Target, a helix-turn-helix transcriptional regulator from Micrococcales (possibly one domain of the protein): MPDSSTTPRGRTGRGDAPSPIRCHLDEVLAARGMTLTELSREAGISVTNLSLLKNNHVRAIRYSTLEALCRVLDCQPGDLLTHLADGEDPA

Starting binder, a 113-residue nanobody (VHH): EVQLVESGGGVVQPGGSLRLSCVASRIISRLDLAAWYRQTPGNQRDWLATIFPSGKIAYADSVKGRFTVSRDNAKNTVYLQMNSLRPEDTALYYCRDPRRDYWGQGTLVTVSS

Here is the predicted structure of the unmutated complex.
Amino acid sequence: MPDSSTTPRGRTGRGDAPSPIRCHLDEVLAARGMTLTELSREAGISVTNLSLLKNNHVRAIRYSTLEALCRVLDCQPGDLLTHLADGEDPA
Amino acid sequence: EVQLVESGGGVVQPGGSLRLSCVASRIISRLDLAAWYRQTPGNQRDWLATIFPSGKIAYADSVKGRFTVSRDNAKNTVYLQMNSLRPEDTALYYCRDPRRDYWGQGTLVTVSS
Repeated sequence: MPDSSTTPRGRTGRGDAPSPIRCHLDEVLAARGMTLTELSREAGISVTNLSLLKNNHVRAIRYSTLEALCRVLDCQPGDLLTHLADGEDPA
Repeated sequence: EVQLVESGGGVVQPGGSLRLSCVASRIISRLDLAAWYRQTPGNQRDWLATIFPSGKIAYADSVKGRFTVSRDNAKNTVYLQMNSLRPEDTALYYCRDPRRDYWGQGTLVTVSS
């Protein structure tokens, strides 16, 4: 995870561009009336890992993690993750 | 640059109905994840409902059974049908696109006798 790239956008230590894959865990948690801590307990996923996912700081998600989230949150993978294609946020 | 425009607010008597619209700019190719919020003066914005890409719709308990969300993909528009309105529903109503973190400017709903 070392990354010394100098990019135009700030990041924790690296200035990586935002991922075009967006996580909507906040929206799903709100719909369920559930906190991140409660999700951590029910899904068996650390609060740290959930926080990284929620804030788009991950580069990968295991299918087992995705399955646990969908099961506990009663949602589809596409409710949690969306792709922001070129041209959807134009200038 | 305006990305989301709410409309349909107005003054209505208790027990009345209104339909709010949220029209996304043509630049937004698909408004498939959208949420409605409302705000009274001096308070935080309250979540009301979300429509998800799967088609699942969730509602806050305070509006469940009275409010209905729908989507018209051809018009890139999300609606909030509000029935059985109460004075407590008086607020500024906002549409949000969580994929892009866009908010509209809001449309005012006043429920008064």

The site on the target combined helical residues (E27, V28, A30, A31, R32, G78, D79), strand residues (R22, T82, H83) and loops, including H24, C75, Q76, L84 and the acidic tail around E88. Numbering runs sequentially along each chain, without an antibody scheme. All structures and binding effects described here were computed, and none was measured.

S54R yielded a binder predicted to grip the target less firmly than the starting design. In the binder's CDR2, S54 had packed against target Q76 and hydrogen-bonded to target D79 through both backbone and side chain. The mutant could not be placed reliably. Although arginine complements aspartate in charge, it was probably too long for this close contact.

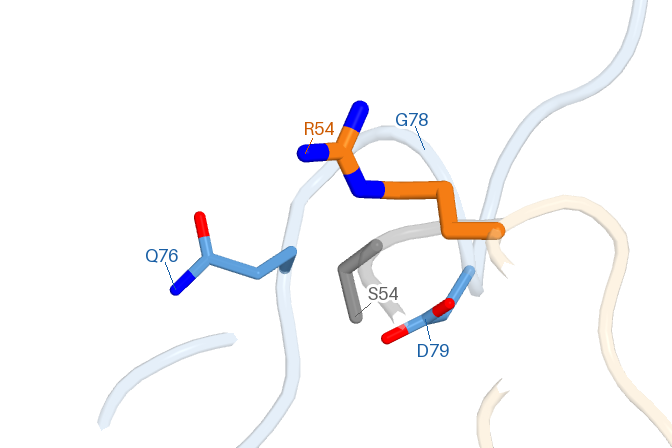
S54R near target Q76, G78 and D79, with the old side chain gray, the new one orange and target residues blue. Each close-up shows one of several predicted models, with close polar atoms joined by dashes; only those that persist from model to model count as bonds in the text.

The A58Q variant was dropped, as it was predicted to bind worse. The methyl group of A58, in CDR2, had rested on target A31. Glutamine left the binding mode uncertain, perhaps because two closely packed alanines leave little room for a longer, polar group.

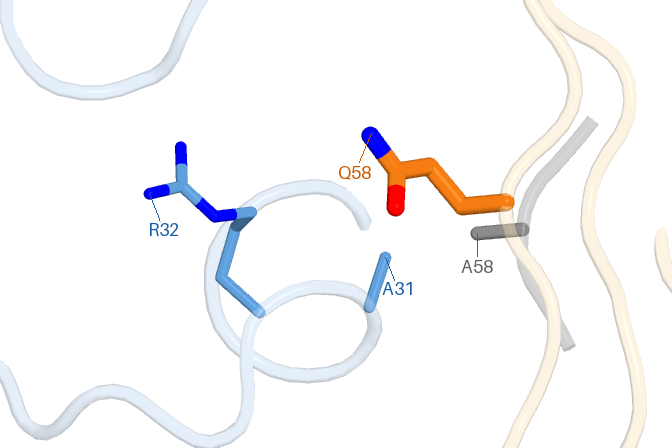
A58Q beside target A31 and R32.

Variant F52M behaved in the model as a severely compromised binder. The CDR2 ring of F52 had lain against target E27, V28, A31 and D79, and no dependable complex emerged without it. Methionine is also hydrophobic, but its flexible chain presumably could not replace a broad, flat surface.

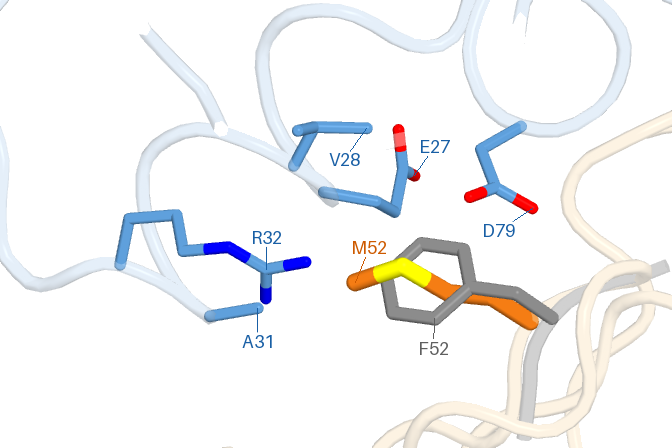
F52M among target E27, V28, A31, R32 and D79.

S29R/F52M gave a binder with a weaker predicted grip than the starting design. It removed the F52 ring along with the hydrogen bond from S29, in CDR1, to target E88. The setback was smaller than with F52M alone. Arginine might have been attracted to the acidic tail, but the placement was too uncertain to tell.

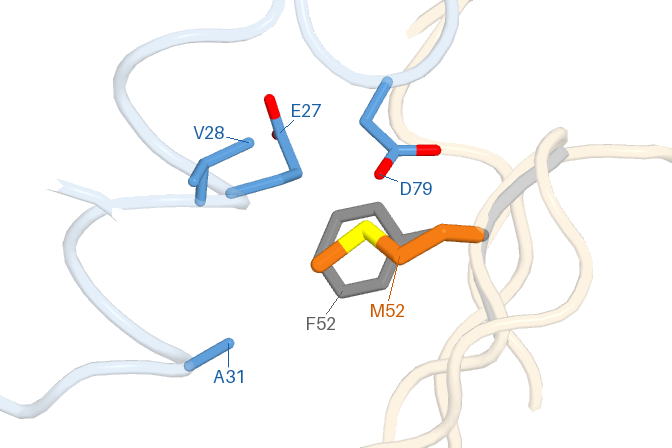
F52M, from the S29R/F52M mutant, with target E27, V28, A31 and D79.

The A58L/R100N variant was predicted to bind far worse and was discarded. A58 had contacted target A31, while R100 in CDR3 had packed on target L84 and formed a salt bridge with E88. No reliable arrangement was found. Either crowding by leucine or the loss of arginine's charge and reach could have been responsible.

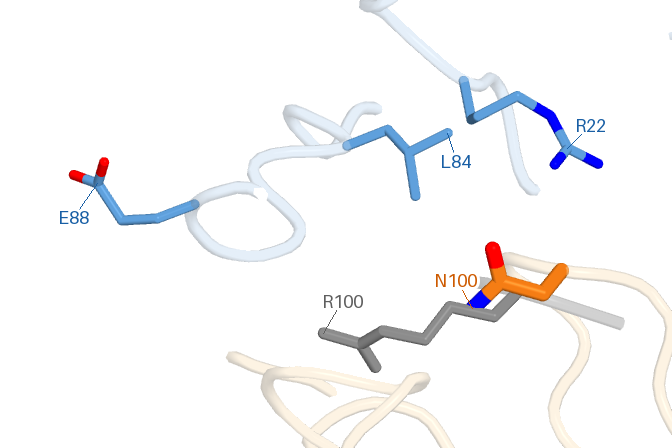
R100N near target R22, L84 and E88.

Variant F52K was modelled as a much poorer binder, with no well-defined position on the target. Lysine might seem a match for target E27 and D79, but the ring it replaced had also covered nonpolar V28 and A31. That packing apparently mattered more than complementary charge.

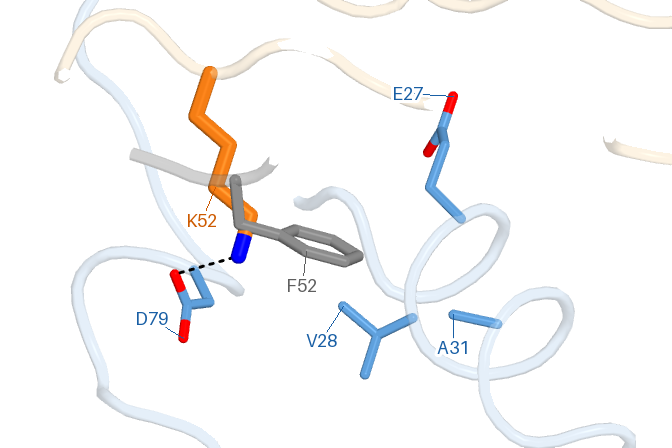
F52K with target E27, V28, A31 and D79.

R30N produced a binder expected to hold the target more firmly, and it became the best design so far. Neither arginine nor asparagine at this CDR1 position of the binder touched the target consistently, so the contacts did not explain the gain. Later mutants carried N30.

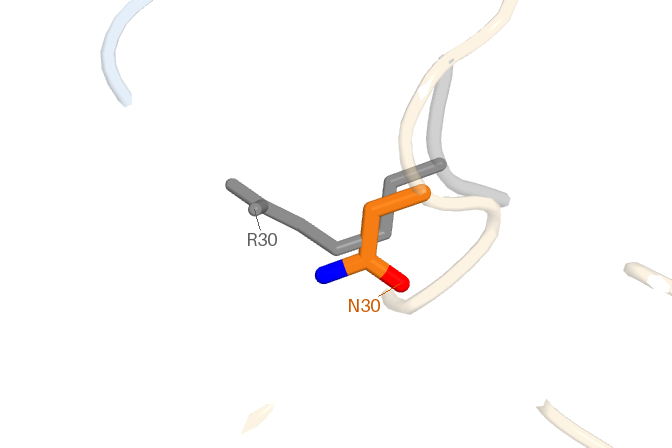
R30N, with no target residue close enough to be drawn.

The R99D variant was set aside, with far worse predicted binding than the R30N design. In CDR3, R99 had packed on target H24 and T82 and hydrogen-bonded to T82 and the backbone of H83, while its own backbone bonded to target R22. The mutant had no trustworthy binding mode. Aspartate is short, cannot donate those side-chain bonds and probably suited this acidic site poorly.

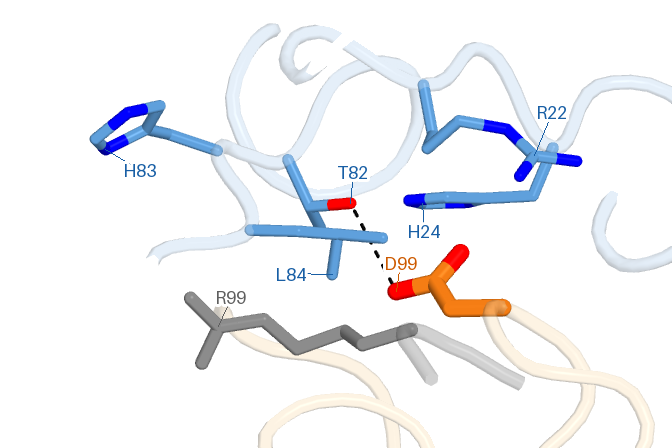
R99D among target R22, H24, T82, H83 and L84.

Variant K56Y/R99W came out of the prediction as a badly impaired binder. K56, in CDR2, had donated a hydrogen bond to the backbone of target D74, and R99 had bonded to target R22, T82 and H83. The complex became uncertain. Losing R99 was a plausible cause, given the R99D result, but the two mutations could not be judged separately.

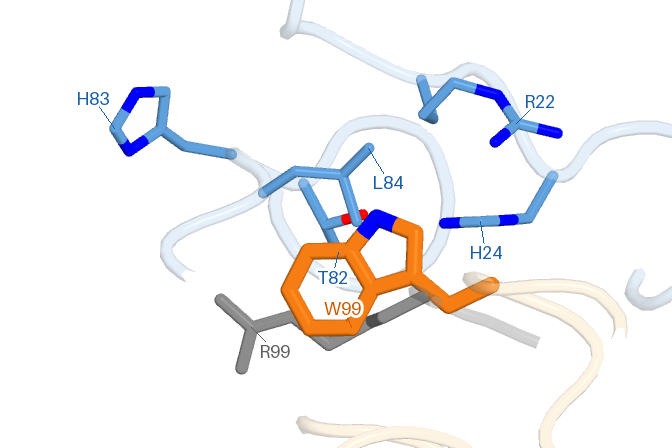
R99W among target R22, H24, T82, H83 and L84.

F52P yielded a binder computed to grip far less firmly than the best design so far, and it could not be positioned with confidence. Proline probably lacked the reach to span target E27, V28, A31 and D79 as F52 had. Placed directly before the binder's P53, it may also have distorted CDR2.

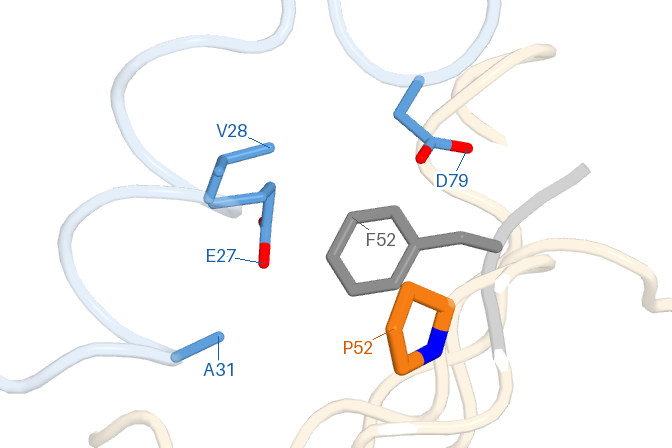
F52P with target E27, V28, A31 and D79.

The R26N/L33F variant was a keeper, predicted to bind better, and both CDR1 mutations joined R30N. Binder position 26 had no steady target contact before or after. L33 had packed only on target H24, whereas F33 also reached E27 and T82, although binder R99 lost its packing on H24. The broader ring offered a likely explanation, but neither mutation was tried alone.

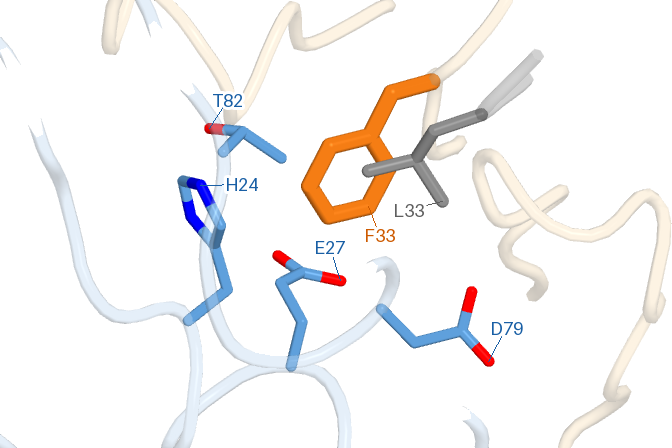
L33F with target H24, E27, D79 and T82.

Variant Y102F was modelled as about equivalent to the best design so far and was not retained. Y102, in CDR3, had only grazed target D89, and phenylalanine made no lasting contact. The backbone hydrogen bond from binder R99 to target R22 also disappeared. The tyrosine hydroxyl seemed to contribute little in this design.

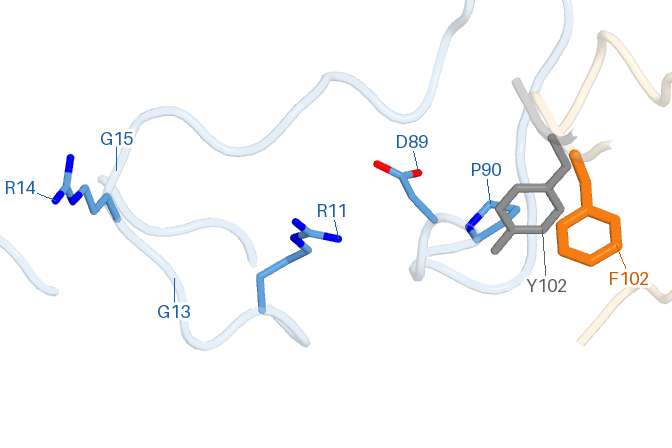
Y102F near target R11, G13, R14, G15, D89 and P90.

F52L gave a binder with a looser predicted hold than the best design so far. Leucine kept the contact with target D79 but lost E27, V28 and A31. The binder shifted, and its framework residue W47 came off target A30. New contacts from binder K56, R100 and Y102, to target D74, E88 and D89 respectively, evidently did not make up for the missing ring.

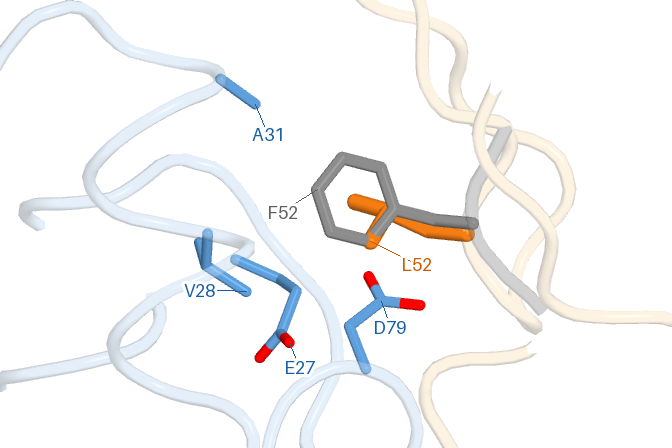
F52L with target E27, V28, A31 and D79.

The F33I variant was dropped for worse predicted binding. Isoleucine still packed on target H24 and E27 but no longer reached T82. As the binder moved, its W47 left target A30 and its Y102 met target A91. The result suggested that the size and shape of the ring mattered beyond simple hydrophobicity.

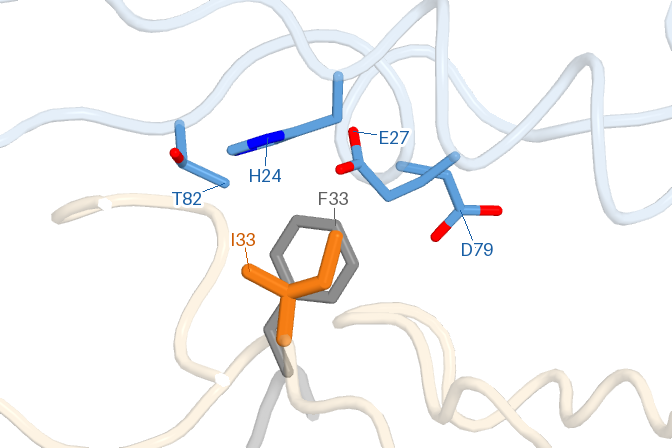
F33I with target H24, E27, D79 and T82.

Variant F33R behaved computationally as a heavily compromised binder. Arginine kept the packing on target H24, lost T82, formed a salt bridge with E27 and hydrogen-bonded to the backbones of G78 and D79. However, the binder shifted: its R96, in CDR3, lost its own salt bridge to E27 and ended up near the like charge of target R22. Binder W47 and R100 also lost their packing on target A30 and L84. The new bonds appeared to cost more than they supplied.

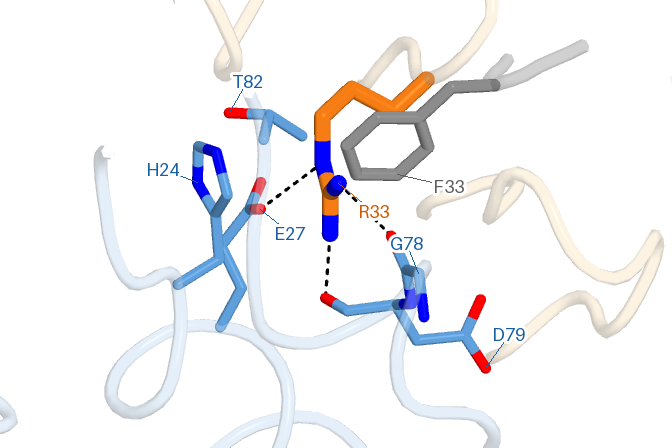
F33R with target H24, E27, G78, D79 and T82.

T50H/P53H yielded a binder predicted to grip far less firmly, with no reliable placement. In CDR2, T50 had hydrogen-bonded to target E27, and P53 had lightly brushed target G78, D79 and T82. Either histidine could have crowded the interface, and removing proline may have loosened the loop.

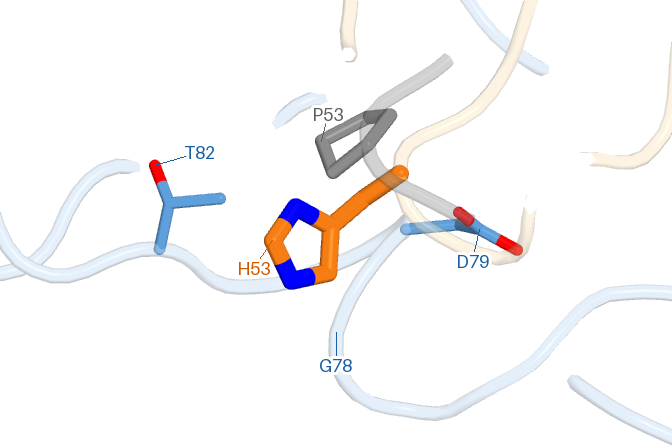
P53H near target G78, D79 and T82.

The K56W variant was kept, as it was predicted to bind far better than the best design so far. Lysine had formed a backbone hydrogen bond and a salt bridge with target D74. Tryptophan gave these up and packed on target V28, A31, R32 and C75. The binder shifted, with its I28 gaining a backbone hydrogen bond to target E88 and its R100 adding packing there. The large indole probably gained more by covering this largely nonpolar patch next to F52 than lysine had from its polar contacts.

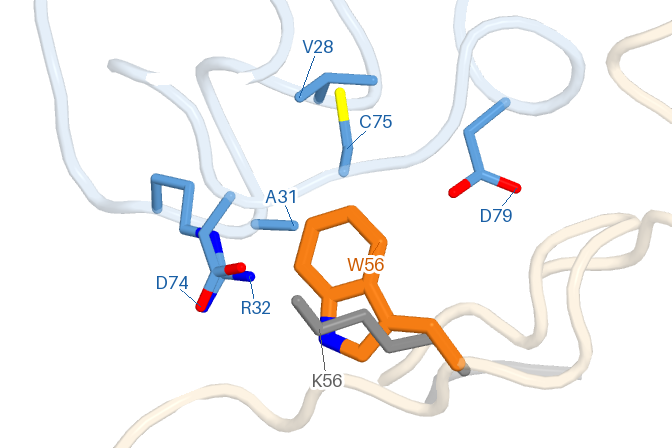
K56W among target V28, A31, R32, D74, C75 and D79.

The best design overall was R26N/R30N/L33F/K56W. It had a confidently modelled interface and was predicted to bind far better than the start.

Final sequence: EVQLVESGGGVVQPGGSLRLSCVASNIISNLDFAAWYRQTPGNQRDWLATIFPSGWIAYADSVKGRFTVSRDNAKNTVYLQMNSLRPEDTALYYCRDPRRDYWGQGTLVTVSS

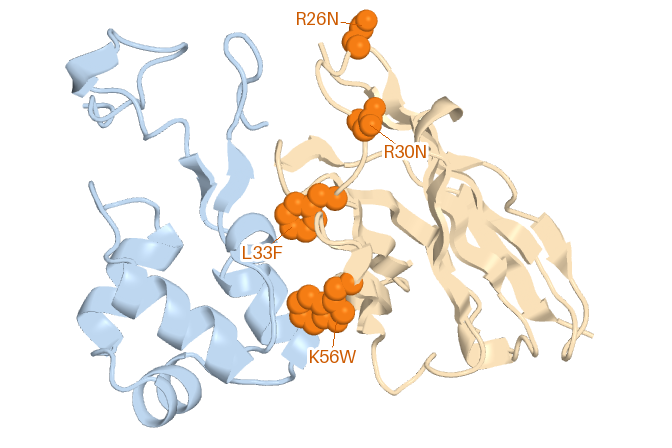
The final complex, with the target pale blue, the binder pale orange and side chains that differ from the start as orange spheres.

For this target, the predictions favored aromatic side chains at three binder positions: F33 against target H24, E27 and T82, F52 across E27, V28, A31 and D79, and W56 over V28, A31, R32 and C75. They favored keeping small residues at close contacts, with S54 bonding to target D79 and A58 resting on A31. In CDR3, the preferred design retained R96 and R100 for salt bridges to target E27 and E88, and R99 against R22 and T82, though only R99 was mutated alone. Asparagine was favored over arginine at binder position 30 for reasons the contacts did not show.

The predictions argued against non-aromatic residues at binder positions 33 and 52, a longer side chain at 58 and an acid at 99. Despite the site's acidity, they also disfavored adding positive charge at 33, 52 or 54, where fit seemed to count for more.